Engineer: The target is acyloxyacyl hydrolase from Chlorobiaceae, possibly just one domain: MKKKFLRFFTTLLFVCSFIPGKLNAAPTATHDGVYLDEIAIGSGYAWGHLKFSEADYNAVPIFARFGFNMNSVFGMKESKSTLQLALEPFCNPVTEPDSGVETGLNVFIRYLQPVAPSVKLVGEIGSGPMYLSINSAEQGKAGFNFLNQFGLGAQVAVSPKSAITVGYRFRHLSNAGTSEPNRGINSNAVVVSYSLLY

The starting antibody Fv, numbered sequentially along each chain, is: VH: QVQLQQPGAELVKPGASVRLSCKASGYTFTLYNMYWVRQRPGQGLQSIGGIDPSNGITNFNERFKTKATLTVDKSSSIAYLQLNSLTSEDSAVYYCTRVNLRNYDIGFAYWGQGTLVTVSA VL: DIQMTQTTSSLSASLGDRVTISCRASQDIINFLNWYQQKPDGTVKLLIYYTNELQSGVSSRFSGSGSGTDYSLTIKNLEQEDIATYFCQQLLTYSSTFGGGTKLEIK

Predicted starting complex, target first:
Amino acid sequence: MKKKFLRFFTTLLFVCSFIPGKLNAAPTATHDGVYLDEIAIGSGYAWGHLKFSEADYNAVPIFARFGFNMNSVFGMKESKSTLQLALEPFCNPVTEPDSGVETGLNVFIRYLQPVAPSVKLVGEIGSGPMYLSINSAEQGKAGFNFLNQFGLGAQVAVSPKSAITVGYRFRHLSNAGTSEPNRGINSNAVVVSYSLLY
Amino acid sequence: QVQLQQPGAELVKPGASVRLSCKASGYTFTLYNMYWVRQRPGQGLQSIGGIDPSNGITNFNERFKTKATLTVDKSSSIAYLQLNSLTSEDSAVYYCTRVNLRNYDIGFAYWGQGTLVTVSA
Amino acid sequence: DIQMTQTTSSLSASLGDRVTISCRASQDIINFLNWYQQKPDGTVKLLIYYTNELQSGVSSRFSGSGSGTDYSLTIKNLEQEDIATYFCQQLLTYSSTFGGGTKLEIK
């Protein structure tokens, strides 16, 4: 119970600790400070197995992404790598074990590393509040949970100002000990998103 | 205005080394990869390789891996091409060039005027 | 490295003509193909990037097309200033390569 709350709090402190203290401005093409650098829509497929009910847990991620370049906050104004804070509202149909929905908002920290002229590798970690509309032995009655995610992927340019990202996400759904039961629901996902880049 | 300034000519002896400079201005030097292209007399364009000025990581076309070294001086916004063990086959015009877009390296939009390297005994 | 081939090394045309210059890659370059103009004085200019995107300040008489391994540059209404050598280039990989060039002359 305390450990899950502490992990959430530590994640928030980590994000906040990267906000203070802008570095001195360097000559850039267009941007000082935090700025929107990506708008995307995405979908995919999530699959897992419920520990207690021994049933499949399947969902269809459907999300938007609003990415904000944080390079100036972290002394990376002169870097082609991107440190991004992303807001991902989502509404994911659940198809197994019952029909339902996961709906909420994730906040991600994303790191994008150029590896080819048209390709960047993406690492991401995120968390956020959500509503799970199904009952389960693992999480109890329909209600509030947190969706925690870790992911790796590749962003591939498909035009001068747009890209497709293909990635894997590990998903951990829990209520951080705010109610019982809280056994967690783990799942894997493959996600694909289409991005407009700024 | 993006500008890439190169010296006009270099005269060198066989077996020597030369370091060609490319001074960049009008943009943030570390946000764009810099590439080098040579053109031997009467021949086409040959890409040598590129460098990421932010971290110094380089990539070379196969034929130039042992011939060329790419470096940068971030504080002065200068890219360097060093050519080693020069022969008459290295006599050429050497261009520096920068990509057109910030997000991905798509096209070489900005070119220096080129440095004519002449290798003669 | 990816090989870029321009089989036509030179070509002559009359003012006002429409010409097409071809370029072939040794593997699929997924539209990461650019076109350059080199004037006789050695000046190099980007014309087209990403197969069909017109560089800022370039005449709309230039256009590009293609996909996969086969690409082309089209020049409409040829003008005297179009006397140049035209190069294709792949920039799919950091080890970029150019075609051999096509020299355009006006009759």
């Amino acid at each position: 119970m305390k450990k899950k709350f502490l992990r959430f709090f530590t994640t928030l402190l980590f994000v906040c600790s990267f906000i203070p203290g802008k570095l001195n401005a360097a000559p850039t093409a267009t941007h000082d400070g935090v700025y929107l650098d990506e708008i995307a829509i995405g979908s995919g497929y999530a699959w897992g197995h419920l520990k207690f009910s021994e049933a499949d847990y399947n969902a269809v991620p459907i999300f938007a992404r609003f990415g904000f370049n944080m390079n100036s906050v972290f002394g990376m104004k002169e870097s082609k790598s991107t440190l991004q804070l992303a807001l991902e509202p989502f509404c994911n149909p659940v198809t197994e074990p019952d029909s339902g929905v996961e709906t909420g908002l994730n906040v991600f920290i994303r790191y994008l590393q150029p590896v080819a002229p048209s390709v960047k590798l993406v690492g991401e970690i995120g968390s956020g509040p959500m509503y799970l509309s199904i009952n389960s032995a693992e999480q109890g009655k329909a209600g509030f949970n947190f969706l925690n995610q870790f992911g790796l992927g590749a962003q591939v340019a498909v035009s001068p100002k747009s890209a497709i990202t293909v990635g894997y996400r590990f998903r951990h759904l829990s209520n951080a000990g705010t109610s019982e039961p809280n056994r967690g629901i783990n799942s894997n996902a493959v996600v694909v998103s289409y991005s407009l880049l700024y | 205005q993006v500008q890439l300034q190169q010296p006009g000519a270099e005269l060198v002896k066989p077996g020597a080394s030369v370091r060609l400079s490319c001074k960049a201005s009008g943009y943030t030097f570390t946000l764009y990869n810099m590439y080098w292209v040579r053109q031997r007399p009467g021949q086409g364009l040959q890409s040598i390789g590129g460098i990421d000025p932010s971290n110094g990581i380089t990539n070379f076309n196969e034929r130039f891996k042992t011939k060329a070294t790419l470096t940068v001086d971030k504080s002065s916004s200068i890219a360097y091409l060093q050519l080693n063990s020069l022969t008459s086959e290295d006599s050429a015009v050497y261009y520096c060039t920068r990509v057109n877009l910030r997000n991905y390296d798509i096209g070489f939009a900005y070119w220096g005027q080129g440095t004519l390297v002449t290798v003669s005994a | 490295d990816i090989q870029m081939t321009q089989t036509t090394s030179s070509l002559s045309a009359s003012l006002g003509d429409r010409v097409t210059i071809s370029c072939r890659a040794s593997q699929d370059i997924i539209n990461f193909l650019n076109w350059y103009q080199q004037k006789p004085d050695g000046t190099v200019k980007l014309l087209i990037y990403y197969t069909n995107e017109l560089q800022s300040g370039v005449s709309s008489r230039f256009s590009g097309s293609g996909s996969g391994t086969d690409y082309s540059l089209t020049i409409k209404n040829l003008e005297q200033e179009d006397i140049a050598t035209y190069f294709c280039q792949q920039l799919l990989t950091y080890s970029s390569t150019f075609g051999g060039g096509t020299k355009l002359e006006i009759k």

Where does it sit?

Analyst: It is modelled against target strand residues V115, A116, V119, K120, Q155 to S159 and L197, and loop residues including E78, K80, P117, S118 and P160. All structures here are predicted, and every effect comes from comparing those predictions, with nothing measured.

Engineer: What happens with heavy-chain I106L and light-chain Y50Q?

Analyst: I106, in CDR-H3, has no steady target contact. Y50, in CDR-L2, lies against target V158, S159 and P160 and hydrogen-bonds to the V158 backbone. The mutant ranks better and becomes the current lead. L106 grazes the target, while Q50 bonds to the backbone of A157 and S159. An amide may suit that exposed backbone, but the replacements come together and other contacts rearrange, so neither earns sole credit.

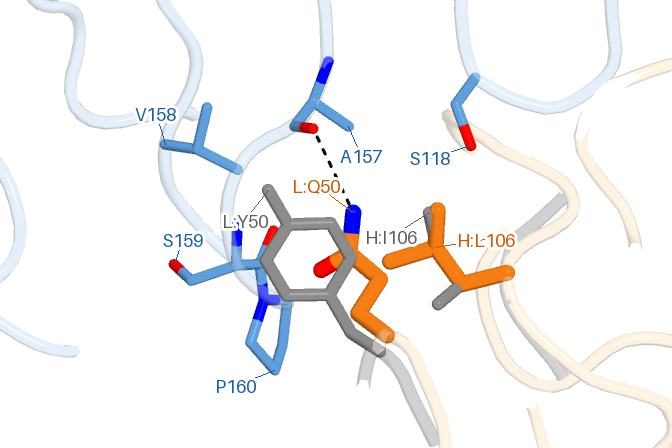
Light-chain Y50Q and heavy-chain I106L near target S118 and A157 to P160, with the old binder overlaid on the new pose, old side chains gray, new ones orange and target residues blue. Each close-up shows one of several predicted models, with close polar atoms joined by dashes; the text follows the consensus of the predictions, so the two can differ.

Engineer: And heavy-chain L31Y?

Analyst: This CDR-H1 leucine rests on target A29 and T30. Tyrosine is predicted to be advantageous and joins the current lead. It touches target T30 and E78, probably because the longer ring can span both, with a hydroxyl suited to polar surroundings.

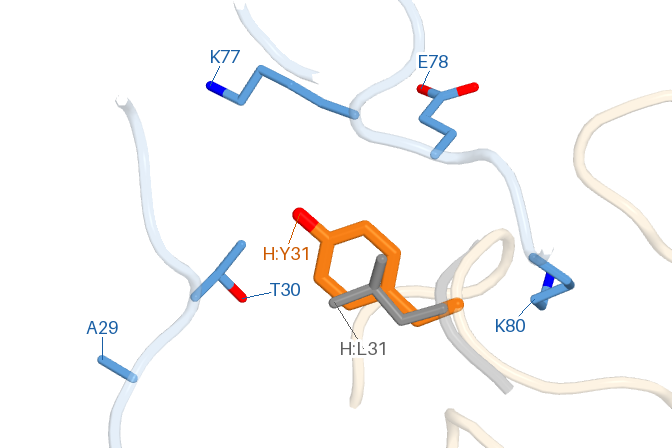
Heavy-chain L31Y with target A29, T30, K77, E78 and K80.

Engineer: What about light-chain E53P with L91S?

Analyst: E53, in CDR-L2, meets target P160, and L91, in CDR-L3, meets P117. The pair ranks worse and is dropped. P53 has no lasting contact, and S91 only brushes P117. Uncovering either target proline could cost nonpolar packing, and the new proline may also constrain its own loop.

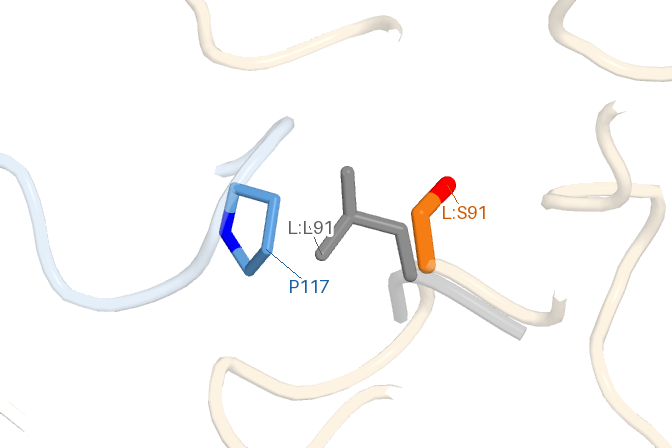
Light-chain L91S with target P117.

Engineer: How does heavy-chain Y32L fare?

Analyst: Y32, in CDR-H1, only skims target K80. Leucine is predicted to be tolerated, with no clear gain, so the current lead stands. L32 settles against target T28, which suggests the aromatic ring is dispensable here.

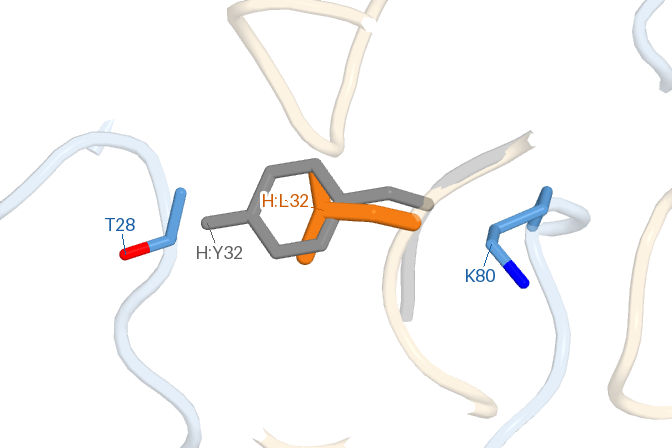
Heavy-chain Y32L with target T28 and K80.

Engineer: Take heavy-chain N103S with L106Q.

Analyst: In CDR-H3, the N103 backbone hydrogen-bonds to target K120, and L106 leans on S118. This mutant ranks worse and is set aside. Neither new residue holds a steady contact. Serine has the same backbone atoms, so the lost bond hints at a change in loop shape, which either replacement could cause.

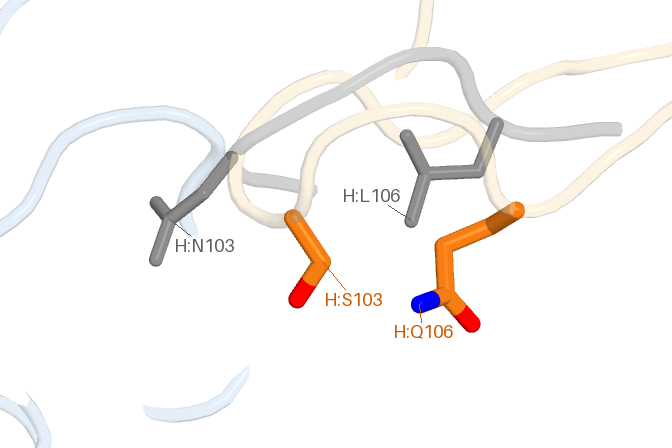
Heavy-chain L106Q and N103S, with the old binder overlaid on the new pose and no target residue near enough to draw.

Engineer: What comes of heavy-chain S54R with light-chain Q50N?

Analyst: S54, in CDR-H2, nestles against target E78 and bonds to its backbone, while Q50 bonds to the backbone of A157. Together the replacements are predicted to be severely damaging, and neither stays. The pose moves, both bonds disappear, and heavy-chain T30 and Y31 lose E78. Arginine may be too bulky despite its complementary charge, and asparagine may be too short.

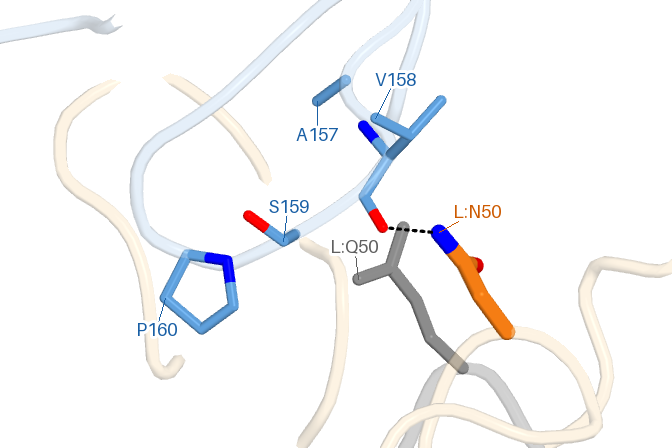
Light-chain Q50N with target A157 to P160.

Engineer: And heavy-chain Y32D alone?

Analyst: The tyrosine has just its glancing contact with target K80. Aspartate ranks far worse and is discarded. It hardly reaches E78 or K80, the pose shifts, and heavy-chain T30 loses its hold on both, though some contacts form elsewhere. Since leucine is tolerated, the likely trouble is a negative charge near target E78, or the loss of nonpolar bulk supporting the loop.

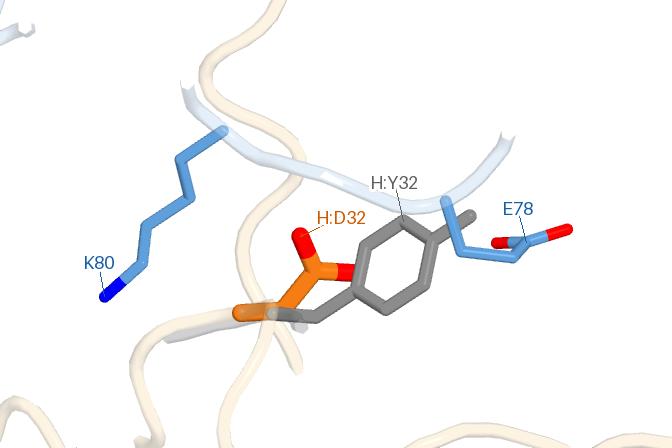
Heavy-chain Y32D with target E78 and K80, the old binder overlaid on the new pose.

Engineer: What of heavy-chain Y104L with light-chain L91I?

Analyst: Y104, in CDR-H3, lies across target S118, V119, K120 and A157 and hydrogen-bonds to Q155. L91 covers P117. The mutant ranks much worse, leaving the current lead in place. No reliable pose emerges, so its contacts cannot be read. Losing tyrosine's broad ring and hydroxyl is a plausible cause, though isoleucine's different branching may contribute.

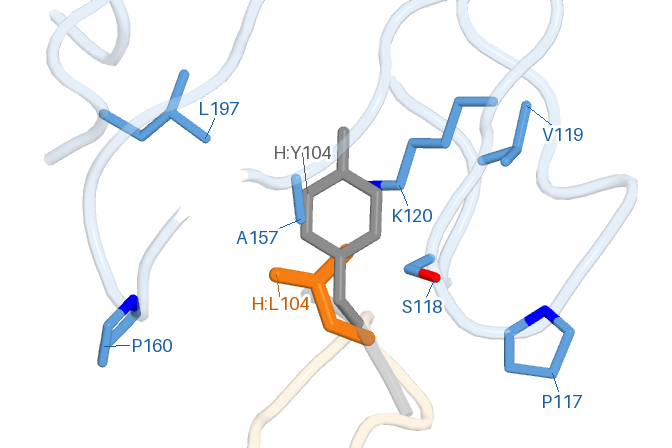
Heavy-chain Y104L, overlaid on the earlier pose, with target P117 to K120, A157, P160 and L197.

Engineer: Suppose light-chain T93M and Y94M go in together.

Analyst: In CDR-L3, T93 grazes target P117, and Y94 covers V115, A116 and P117. The predicted damage is large, so both are dropped. M93 remains marginal, while M94 keeps V115 and A116 but loses P117. A flexible chain may substitute poorly for a flat ring against proline, although M93 could share the blame.

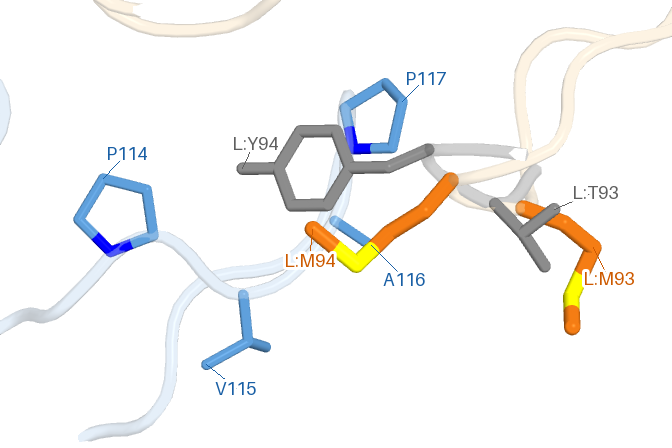
Light-chain Y94M and T93M with target P114 to P117.

Engineer: How about heavy-chain Y31L with light-chain Y94N?

Analyst: Y31 rests on target T30 and E78, and Y94 on V115 to P117. This combination ranks far worse and is not kept. L31 makes only faint contacts, and the salt bridge from heavy-chain K74 to target E78 goes. N94 bonds to the V115 backbone but gives up the packing. Leucine at 31 already ranks below tyrosine, and the small amide probably adds to the cost.

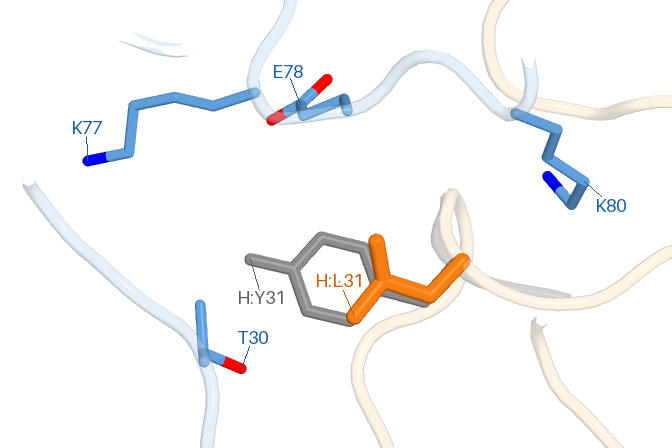
Heavy-chain Y31L with target T30, K77, E78 and K80.

Engineer: And heavy-chain S54L with Y104K?

Analyst: S54 bonds to the target E78 backbone, and Y104 spans S118 to K120 and A157, bonding to Q155. The pair is predicted to be heavily damaging and goes no further. The antibody has no dependable placement. Leucine cannot make serine's side-chain bond, and lysine would bring positive charge near target K120, so either might be responsible.

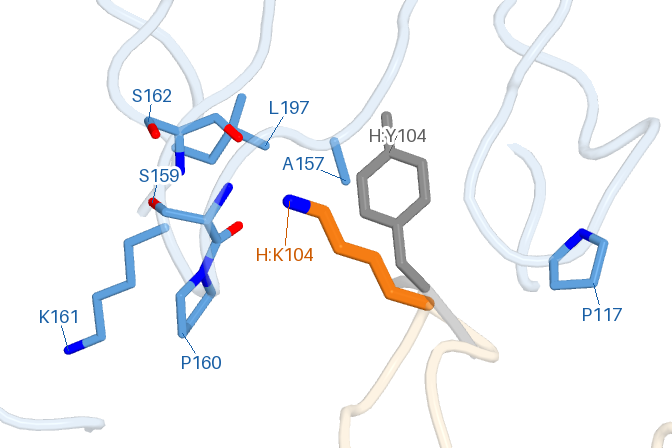
Heavy-chain Y104K, overlaid on the earlier pose, with target P117, A157, S159 to S162 and L197.

Engineer: What does heavy-chain Y104D do by itself?

Analyst: It removes that same ring from target S118 to K120 and A157, along with the hydroxyl that meets Q155. The mutant ranks far worse and is rejected, again without a trustworthy pose. This isolates position 104. Even with K120 nearby, a short acid apparently cannot replace a broad aromatic surface.

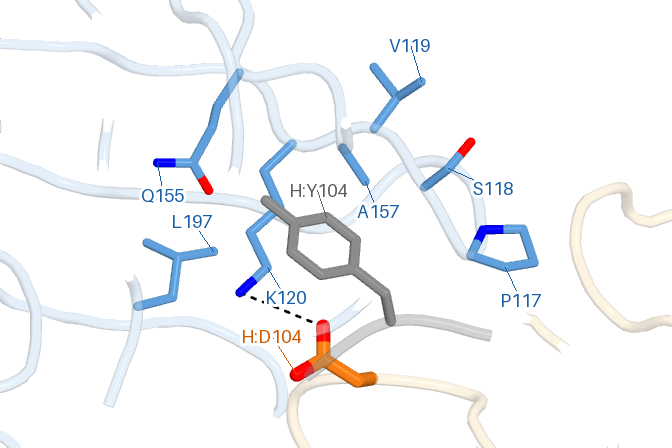
Heavy-chain Y104D with target P117 to K120, Q155, A157 and L197.

Engineer: Consider heavy-chain Y104Q with light-chain F32V.

Analyst: Y104 has the contacts just described, and F32, in CDR-L1, sits against target S118 and V156. These replacements are predicted to be very damaging, so the current lead holds. Both new residues merely brush the target, and light-chain Q50 loses its bond to A157. F32V has an unknown share, but every replacement tried at 104 fits a need for tyrosine's size and shape.

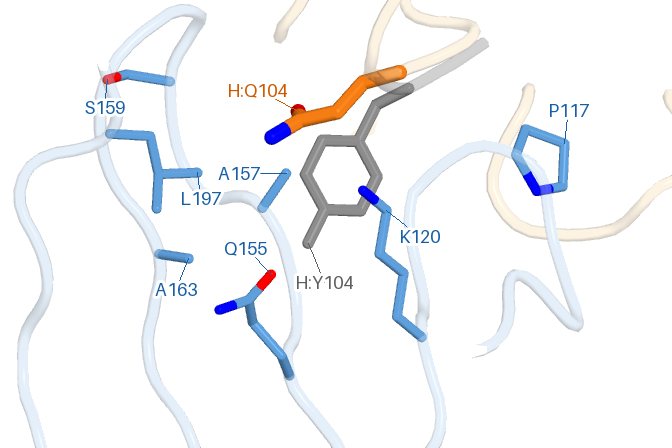
Heavy-chain Y104Q with target P117, K120, Q155, A157, S159 and L197.

Engineer: What about heavy-chain L101T with light-chain Y49I?

Analyst: L101, in CDR-H3, and Y49, in the framework, both press on target P160. The mutant ranks better and takes over as the current lead. Both new residues still touch P160, heavy-chain L106 now joins them, and light-chain Y94 gains a bond to the target A116 backbone. Smaller side chains may let the antibody settle more snugly around the proline, though their separate contributions are unknown.

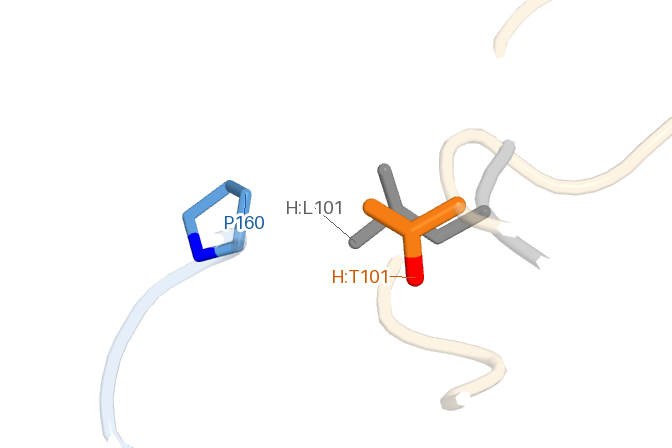
Heavy-chain L101T with target P160.

Engineer: And heavy-chain Y31D with light-chain Y94F?

Analyst: Y31 leans on target E78, while Y94 covers V115 to P117 and bonds to the A116 backbone. The result ranks worse, so both tyrosines stay. D31 only skims K80, and heavy-chain R102 trades its bond to the target K77 backbone for one to target Y35. F94 keeps the packing but loses the hydrogen bond. Either the missing hydroxyl or an acid facing E78 could explain the decline.

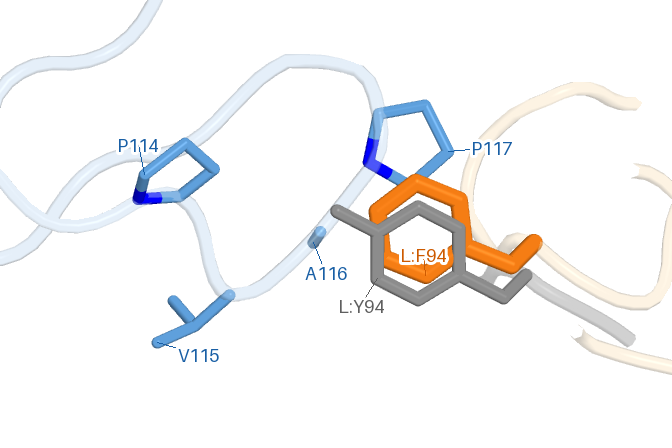
Light-chain Y94F with target P114 to P117.

Engineer: How do heavy-chain Y32F and light-chain I49L compare?

Analyst: Y32 grazes target K80, and I49 touches P160. The ranking is essentially unchanged, and the current lead is retained. F32 and L49 make the same contacts as their predecessors, suggesting that neither the hydroxyl at 32 nor the exact branching at 49 matters much.

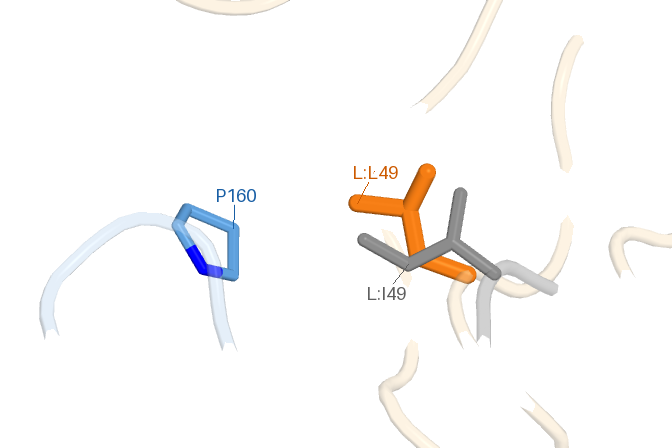
Light-chain I49L with target P160.

Engineer: Which design comes out best overall?

Analyst: The one carrying heavy-chain L31Y, L101T and I106L with light-chain Y49I and Y50Q. It ranks far better than the start and has a confidently predicted interface, though real binding is unknown. Its sequence is: VH: QVQLQQPGAELVKPGASVRLSCKASGYTFTYYNMYWVRQRPGQGLQSIGGIDPSNGITNFNERFKTKATLTVDKSSSIAYLQLNSLTSEDSAVYYCTRVNTRNYDLGFAYWGQGTLVTVSA VL: DIQMTQTTSSLSASLGDRVTISCRASQDIINFLNWYQQKPDGTVKLLIIQTNELQSGVSSRFSGSGSGTDYSLTIKNLEQEDIATYFCQQLLTYSSTFGGGTKLEIK

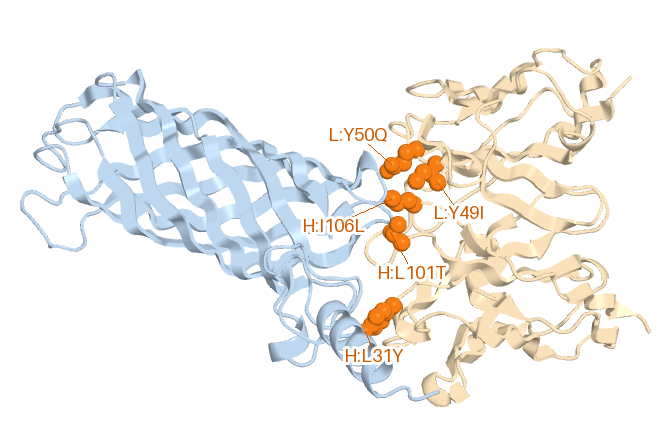
The final complex, with the target pale blue, the binder pale orange and side chains that differ from the start as orange spheres.

Engineer: So what does this target want from a binder?

Analyst: The predictions favor tyrosine at heavy-chain 104, covering target S118 to K120, A157 and L197 and bonding to Q155. Beside it, heavy-chain N103 and D105 bond through their backbones to target K120 and P117. Designs that keep light-chain F32, L91 and Y94 against the V115 to S118 stretch fare better, although those positions are only changed in pairs.

Around target P160, the favored set is moderate in size: heavy-chain T101 and L106, with isoleucine or leucine at light-chain 49. Light-chain Q50 supplies an amide long enough to reach the neighboring target backbone. At the charged E78 and K80 loop, the predictions favor heavy-chain Y31 and a small, hydrogen-bonding S54, supported by heavy-chain T30 and by salt bridges from heavy-chain D52 to K80 and K74 to E78.

They argue against giving up the ring at heavy-chain 104 or placing aspartate at heavy-chain 32, where leucine and phenylalanine are tolerated. With less certainty, they also disfavor an acid at heavy-chain 31, bulk at heavy-chain 54, a shorter amide at light-chain 50 and a nonaromatic residue at light-chain 94.